# Antibody variants against a PepSY domain-containing protein

The target is a PepSY domain-containing protein from Nitrososphaerota.

Target sequence: MTPVRNQKDVEKAASRAIEALYGPEIKDLRIRVLLPFPNEHKQEGWDANVTFLLKGKQYTVDLLINQDDGQITNARLIDTMTPL

Starting antibody Fv, with VH and VL each numbered sequentially: VH: EVQLLESGGGLVQPGGSLRLSCAASGFTFSDYYMSWVRQAPGKGLEWVSSISDLTGATYYADSVKGRFTISRDNSKNTLYLQMNSLRAEDTAVYYCARDYPTGGDRGDGFDVWGQGTTVTVSS VL: QAVLTQPASLSASPGASASLTCTLRSGFNVGSYDIYWYQQKPGSPPQYLLRYYSDSDKQQGSGVPSRFSGSKDASANAGILLISGLQSEDEADYYCMIEHGLPYVFGGGTKLTVL

In silico complex, binder last:
Amino acid sequence: MTPVRNQKDVEKAASRAIEALYGPEIKDLRIRVLLPFPNEHKQEGWDANVTFLLKGKQYTVDLLINQDDGQITNARLIDTMTPL
Amino acid sequence: EVQLLESGGGLVQPGGSLRLSCAASGFTFSDYYMSWVRQAPGKGLEWVSSISDLTGATYYADSVKGRFTISRDNSKNTLYLQMNSLRAEDTAVYYCARDYPTGGDRGDGFDVWGQGTTVTVSS
Amino acid sequence: QAVLTQPASLSASPGASASLTCTLRSGFNVGSYDIYWYQQKPGSPPQYLLRYYSDSDKQQGSGVPSRFSGSKDASANAGILLISGLQSEDEADYYCMIEHGLPYVFGGGTKLTVL
Repeated sequence: MTPVRNQKDVEKAASRAIEALYGPEIKDLRIRVLLPFPNEHKQEGWDANVTFLLKGKQYTVDLLINQDDGQITNARLIDTMTPL
Repeated sequence: EVQLLESGGGLVQPGGSLRLSCAASGFTFSDYYMSWVRQAPGKGLEWVSSISDLTGATYYADSVKGRFTISRDNSKNTLYLQMNSLRAEDTAVYYCARDYPTGGDRGDGFDVWGQGTTVTVSS
Repeated sequence: QAVLTQPASLSASPGASASLTCTLRSGFNVGSYDIYWYQQKPGSPPQYLLRYYSDSDKQQGSGVPSRFSGSKDASANAGILLISGLQSEDEADYYCMIEHGLPYVFGGGTKLTVL
């Protein structure tokens, strides 16, 4: 497991996690907001708000990602919507 | 030899459009994270847009969101930047730059740059 | 407020050393970031010099002389590019860059004059 230090590391970890949670048909995954977790002074990981498409719907999911190994410590579905 | 060659720059009026191309050769284009970086005359470097090799996700600087669209055609080894609603502040040399793969080890970060193509937005 | 701040210019004599700073805005901890450095000569695209995260996690660009090195000054919250044994060809613009939260941020650049 490699440290997660930047957006590209987060994209890799998030892509694996979202595929594991929602299956291989997810598309257009992107990181909308990325913040140090719990904060920049005592960072243990990343708080990533990600969006992706699955079967015509856009999903928004929050992920907590451990910075040392890229494991997802929490995942929360925020929203689903039909794109315009 | 690894090369990036930009084209499509020119003189355009405000509100106009241009499409920049970047032809890549000498490496496996589809494996690489690709970016556009611009430099206004006499100014510093400004990141404009990137496209992920892993997911195809696109990212934009706030100054260009909604006006510019980055894309890639891996079968043609070509990166594109569609620029719409151009403004005077978009006047710059536009560089195509290669970055290390998203799925790979951390690398050299923007290790190959093209020579640039000049965009001038003037009435 | 800019995320990365570099002094606009710096002068040093041939054979001396130049220490170029790249200071992160309050709220960013330099220890958490890979700091990338680029050299740009007039009329040319930028060229990658090196990446520095720590003494055990750093990378010199291909063909970049060992007299170019990176470091960090935690008390100043800054990345440092050290150029030792300055030569006339080192006269150039130098940019730092980080990947933070969302994609790349460049510093404003430092023009190094060797005289």

All structures and binding outcomes here come from a model, not from measurement.

## CDR-H3 and the VL loops

Problem: What does VH Y100G do in CDR-H3? The starting antibody has no reliable placement on the target, so the tyrosine's contacts are unknown.

Solution: Predicted affinity is about unchanged, and the starting design remains the parent sequence. The glycine only grazes target K8. With such an uncertain starting complex, this says little about the ring's value.

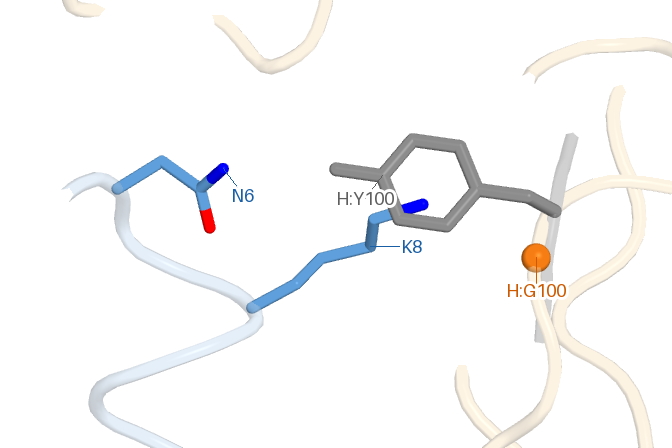
VH Y100G near target N6 and K8, with the old side chain in gray, the new residue in orange and target residues in blue. Here and below, any dashes link polar atoms that lie close in one sampled model; only those that persist from model to model count as bonds in the text.

Problem: VL Y53 in CDR-L2 also has no contacts that can be assigned. How does VL Y53E, an acid in place of a ring, fare?

Solution: Computed binding goes down, and the tyrosine stays. The variant cannot be placed reliably either, so no contact explains the drop.

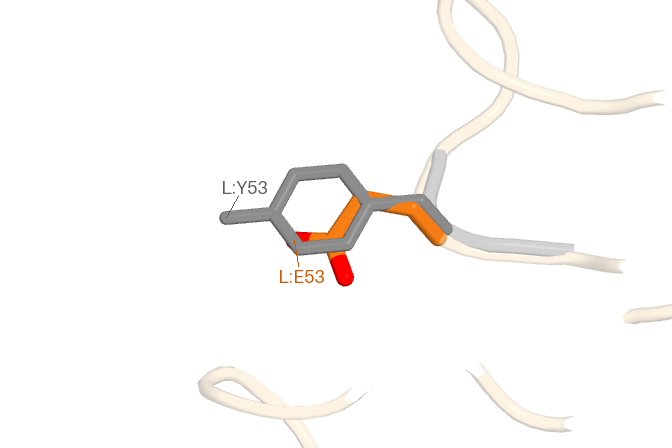
VL Y53E, with the parent laid onto the variant's pose and no target residue close enough to draw.

Problem: What happens when VL G101I gives CDR-L3 a branched hydrophobic side chain? The glycine's position on the target is likewise uncertain.

Solution: Predicted affinity rises, and this variant becomes the parent sequence. The model now settles on a complex in which VL I101 rests against target L34 and W46. The isoleucine probably anchors the loop by covering a nonpolar patch that glycine cannot.

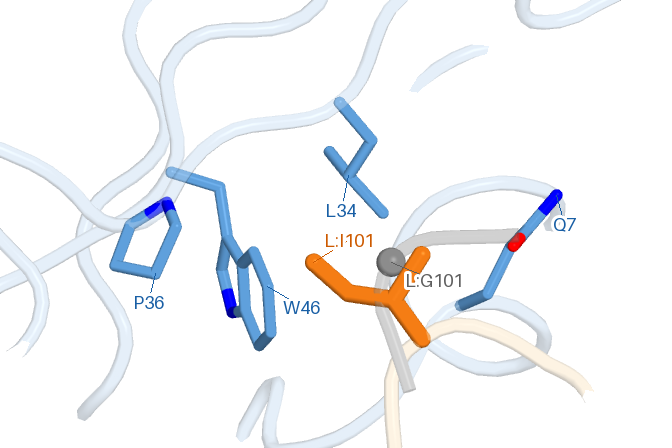
VL G101I with target Q7, L34, P36 and W46.

Problem: VL E99 in CDR-L3 lies against target N6, hydrogen-bonds to it and forms a salt bridge with target K8. What if VL E99D shortens it by one carbon?

Solution: The mutation is computed to be favorable and is carried forward. Aspartate keeps both interactions with target N6, although the salt bridge is absent from this model. The contacts do not explain the gain; perhaps the shorter acid fits the loop more comfortably.

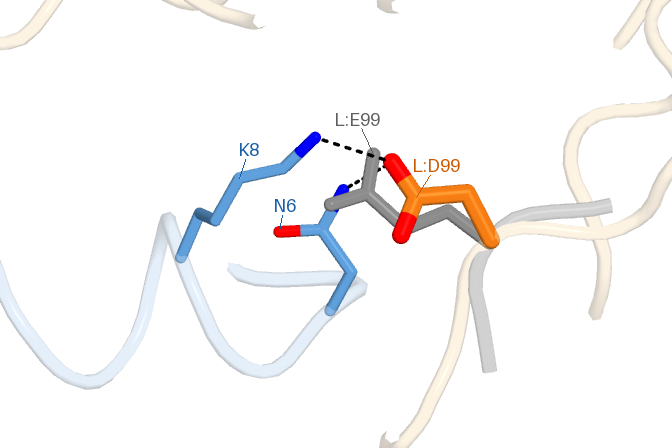
VL E99D with target N6 and K8.

Problem: VL D57 in CDR-L2 forms a salt bridge with target R5. What follows from reversing its charge with VL D57K?

Solution: Predicted affinity falls sharply, so the aspartate stays. The variant has no dependable binding pose, probably because lysine turns an attraction to the arginine into a repulsion.

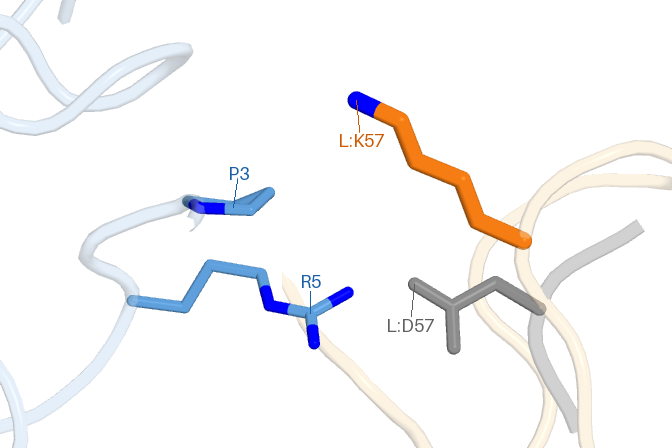
VL D57K with target P3 and R5.

## The CDR3 loops and their neighbors

Problem: VH Y59 in CDR-H2 only brushes target Q7 and E11. How does VH Y59Q compare?

Solution: It is strongly disfavored by the calculation and is dropped. The model no longer places the antibody with confidence. Such light contacts do not account for so large an effect, though the ring may support the surrounding loops in a way that flexible glutamine cannot.

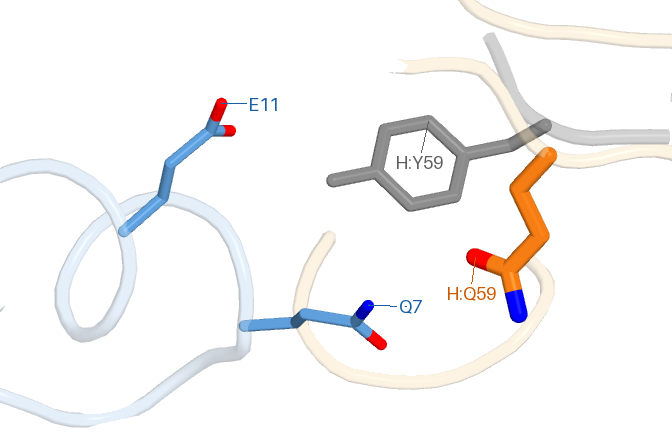
VH Y59Q with target Q7 and E11, the variant laid onto the parent's pose.

Problem: VL D99 touches target N6 and hydrogen-bonds to it. What does VL D99N, similar in shape but neutral, do?

Solution: By the model, this variant is far less likely to bind, and aspartate is retained. The pose becomes uncertain. Both acids tried here support a defined complex while the amide does not, suggesting that negative charge near target K8 matters.

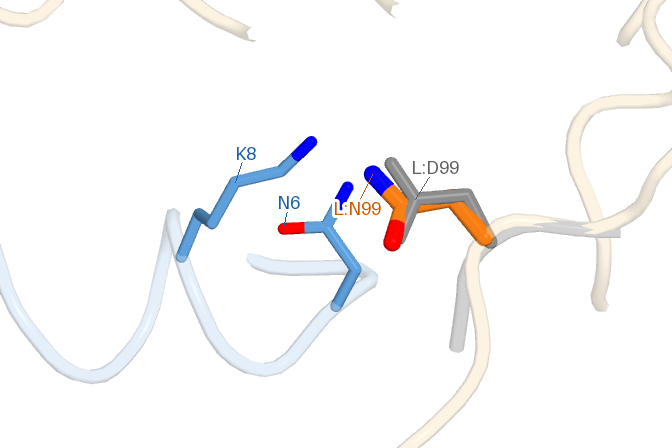
VL D99N with target N6 and K8, the variant laid onto the parent's pose.

Problem: VH G109 in CDR-H3 makes no consistent contact with the target. What is the effect of VH G109L?

Solution: Computed binding goes down, leaving the parent sequence as it is. Leucine finds no lasting partner either, and VH R106 loses its packing against target T2 and P3. The added bulk may reshape the loop and displace that arginine.

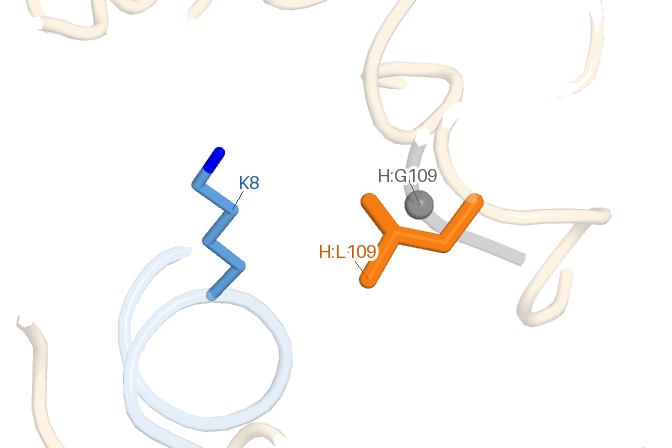
VH G109L with target K8.

Problem: VL F28 in CDR-L1 has no persistent target contact, while VL Y104 in CDR-L3 hydrogen-bonds to target K8. How does VL F28I + VL Y104T fare?

Solution: Predicted affinity rises greatly, and both mutations join the parent sequence. VL I28 lies against target E40, while VL T104 just skims target K8. Elsewhere, VL R25 gains a salt bridge with target E40, and VH Y33 gains a hydrogen bond to the backbone of target K8. VH L54 loses its packing against target E11, and VL D99 its hydrogen bond to target N6.

The smaller side chains may let the antibody settle differently on the target. Neither mutation is tested alone, so the credit belongs to the pair.

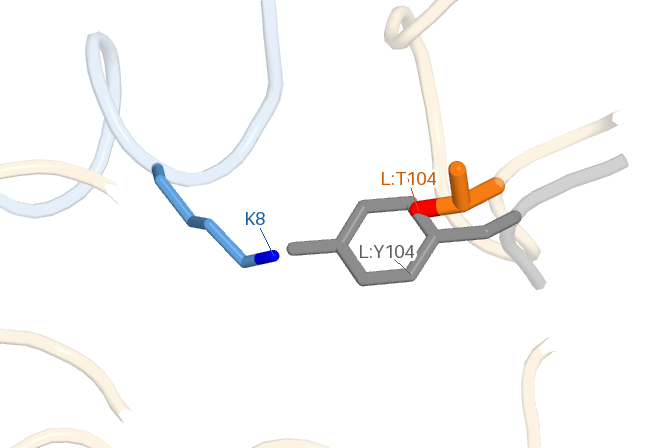
VL Y104T, one mutation of the pair, with target K8.

## The tyrosines of CDR-L2 and CDR-H1

Problem: In the current parent sequence, VL Y53 rests against target R5. What happens with VL Y53Q?

Solution: The change is computed to be unfavorable and is set aside. Glutamine still touches target R5, but an aromatic ring probably offers arginine a better surface. Both glutamate and glutamine fall short here, which points to loss of the ring more than to charge.

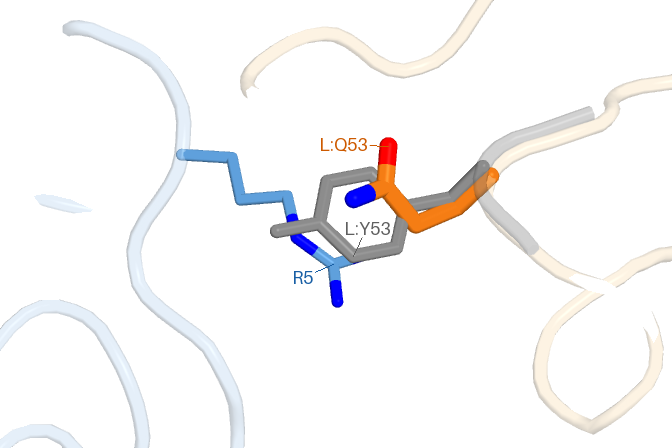
VL Y53Q with target R5.

Problem: VH Y33 in CDR-H1 nestles against target K8, E11 and K12, hydrogen-bonding to E11 and to the backbone of K8. What does the smaller ring of VH Y33H do?

Solution: Computed binding holds roughly level, and the parent sequence keeps tyrosine. Histidine only lightly touches target K8 and E11. Meanwhile, a hydrogen bond to target K12 passes from the backbone of VH P101 to that of VH G104. This adjustment may compensate, but the contacts do not fully explain the tolerance.

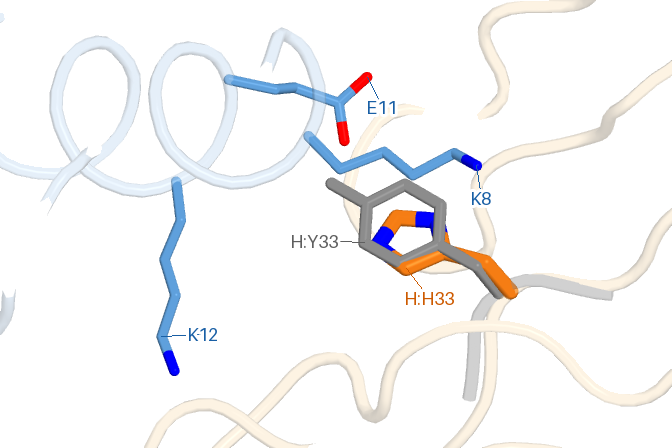
VH Y33H with target K8, E11 and K12.

## The tip of CDR-H2

Problem: VH T55 sits against target E11 and L29, hydrogen-bonds to E11, and reaches target R30 through a backbone hydrogen bond. How does the longer side chain of VH T55Q fare?

Solution: Predicted affinity falls steeply, so threonine stays. Glutamine holds no stable contact, and VH A57 loses its packing against target R30. The site seems to suit a compact residue that can pack and donate a hydrogen bond at short range.

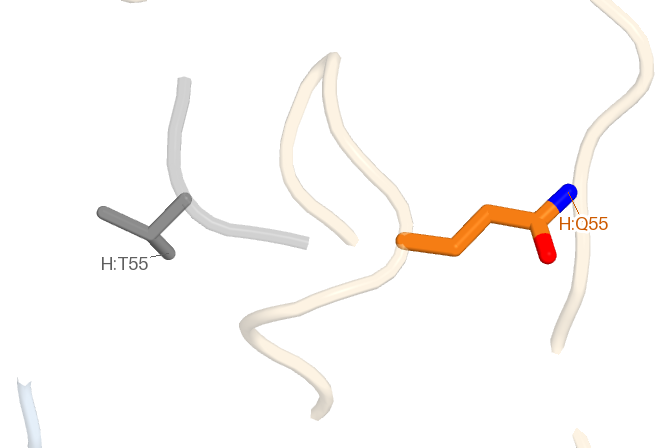
VH T55Q, with the parent laid onto the variant's pose and no target residue close enough to draw.

Problem: VH L54 leans on target K12 and S15, next to VH T55 and its contacts with target E11, L29 and R30. What about VH L54D + VH T55Q?

Solution: The pair is disfavored by the calculation and is not kept. Neither new residue engages the target consistently, so the aspartate gains no salt bridge with target K12. VH S52 loses its hydrogen bond to target E11, and VH Y33 loses both its packing there and its bond to the target K8 backbone. The penalty is milder than for VH T55Q alone, for reasons the contacts do not reveal.

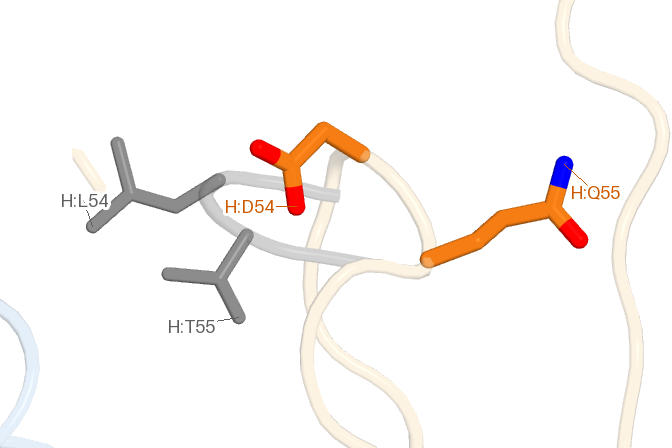
VH L54D + VH T55Q, with the parent laid onto the variant's pose and no target residue near enough to show.

Problem: VH G56 makes only glancing contact with target R30. What comes of adding a side chain with VH G56Q?

Solution: The variant is less likely to bind, by the model, and glycine remains. Glutamine's contact with target R30 is just as faint. Glycine may allow a backbone turn that is costlier for other residues.

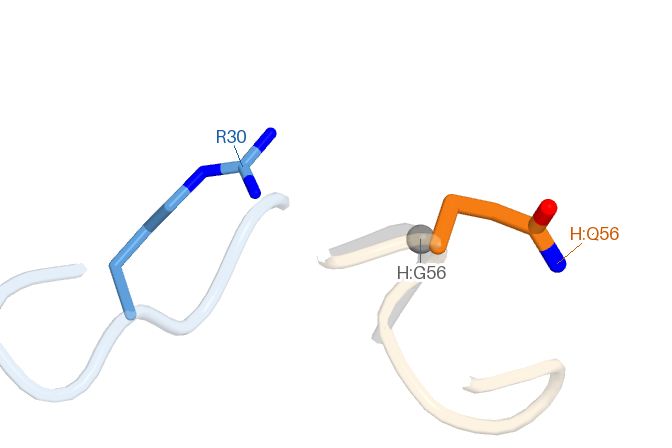
VH G56Q with target R30.

Problem: VH A57 lies against target R30. What happens when VH A57D puts an acid there?

Solution: Computed binding goes down, and alanine is kept. Aspartate does form a salt bridge with target R30, but it also sits close to the negative charge of target E11. VH T55 loses its hydrogen bond to that glutamate, while VH L54 gains packing against it. The repulsion and the lost bond probably outweigh the new ion pair.

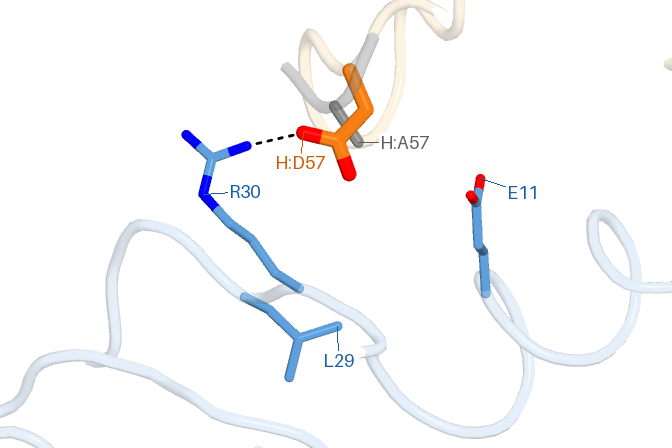
VH A57D with target E11, L29 and R30.

## The whole interface

The best variant carries VL F28I + VL E99D + VL G101I + VL Y104T, with VH unchanged. Its predicted binding is far better than that of the starting antibody, and its interface is modelled with confidence.

Final sequence: VH: EVQLLESGGGLVQPGGSLRLSCAASGFTFSDYYMSWVRQAPGKGLEWVSSISDLTGATYYADSVKGRFTISRDNSKNTLYLQMNSLRAEDTAVYYCARDYPTGGDRGDGFDVWGQGTTVTVSS VL: QAVLTQPASLSASPGASASLTCTLRSGINVGSYDIYWYQQKPGSPPQYLLRYYSDSDKQQGSGVPSRFSGSKDASANAGILLISGLQSEDEADYYCMIDHILPTVFGGGTKLTVL

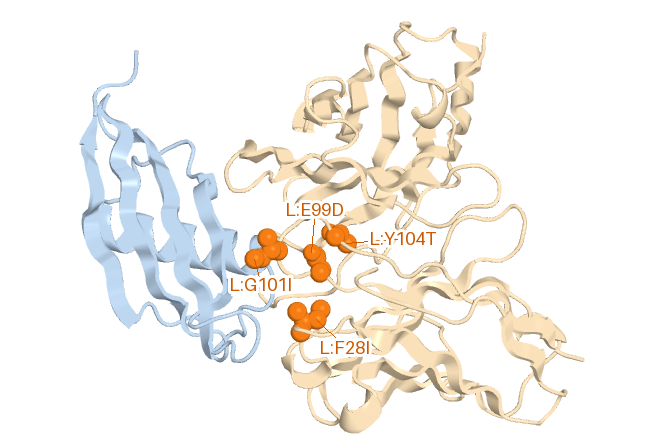
The final complex, with the target in pale blue, the antibody in pale orange and side chains that differ from the start as orange spheres.

In VL, the predictions favor a hydrophobic side chain at position 101, where isoleucine covers target L34, P36 and W46. They favor a short acid at VL 99, which in the final model joins VH D99 in pairing with target K8. Target R5 is best met by an acid at VL 57 and an aromatic ring at VL 53, with another salt bridge from VL D34. VL I28 and VL T104 are favored as a pair, with CDR-L1 reaching target E40.

In VH, the hydroxyl-bearing residues Y33, S52, T55 and Y59 all hydrogen-bond to target E11 in the final model. The calculation strongly prefers VH T55 and VH Y59 to glutamine, while VH 33 tolerates histidine.

The predictions argue against reversing the charge at VL 57, neutralizing VL 99, or putting bulky residues in place of VH G56 and VH G109. They also disfavor an acid at VH 57, where pairing with target R30 means sitting next to target E11.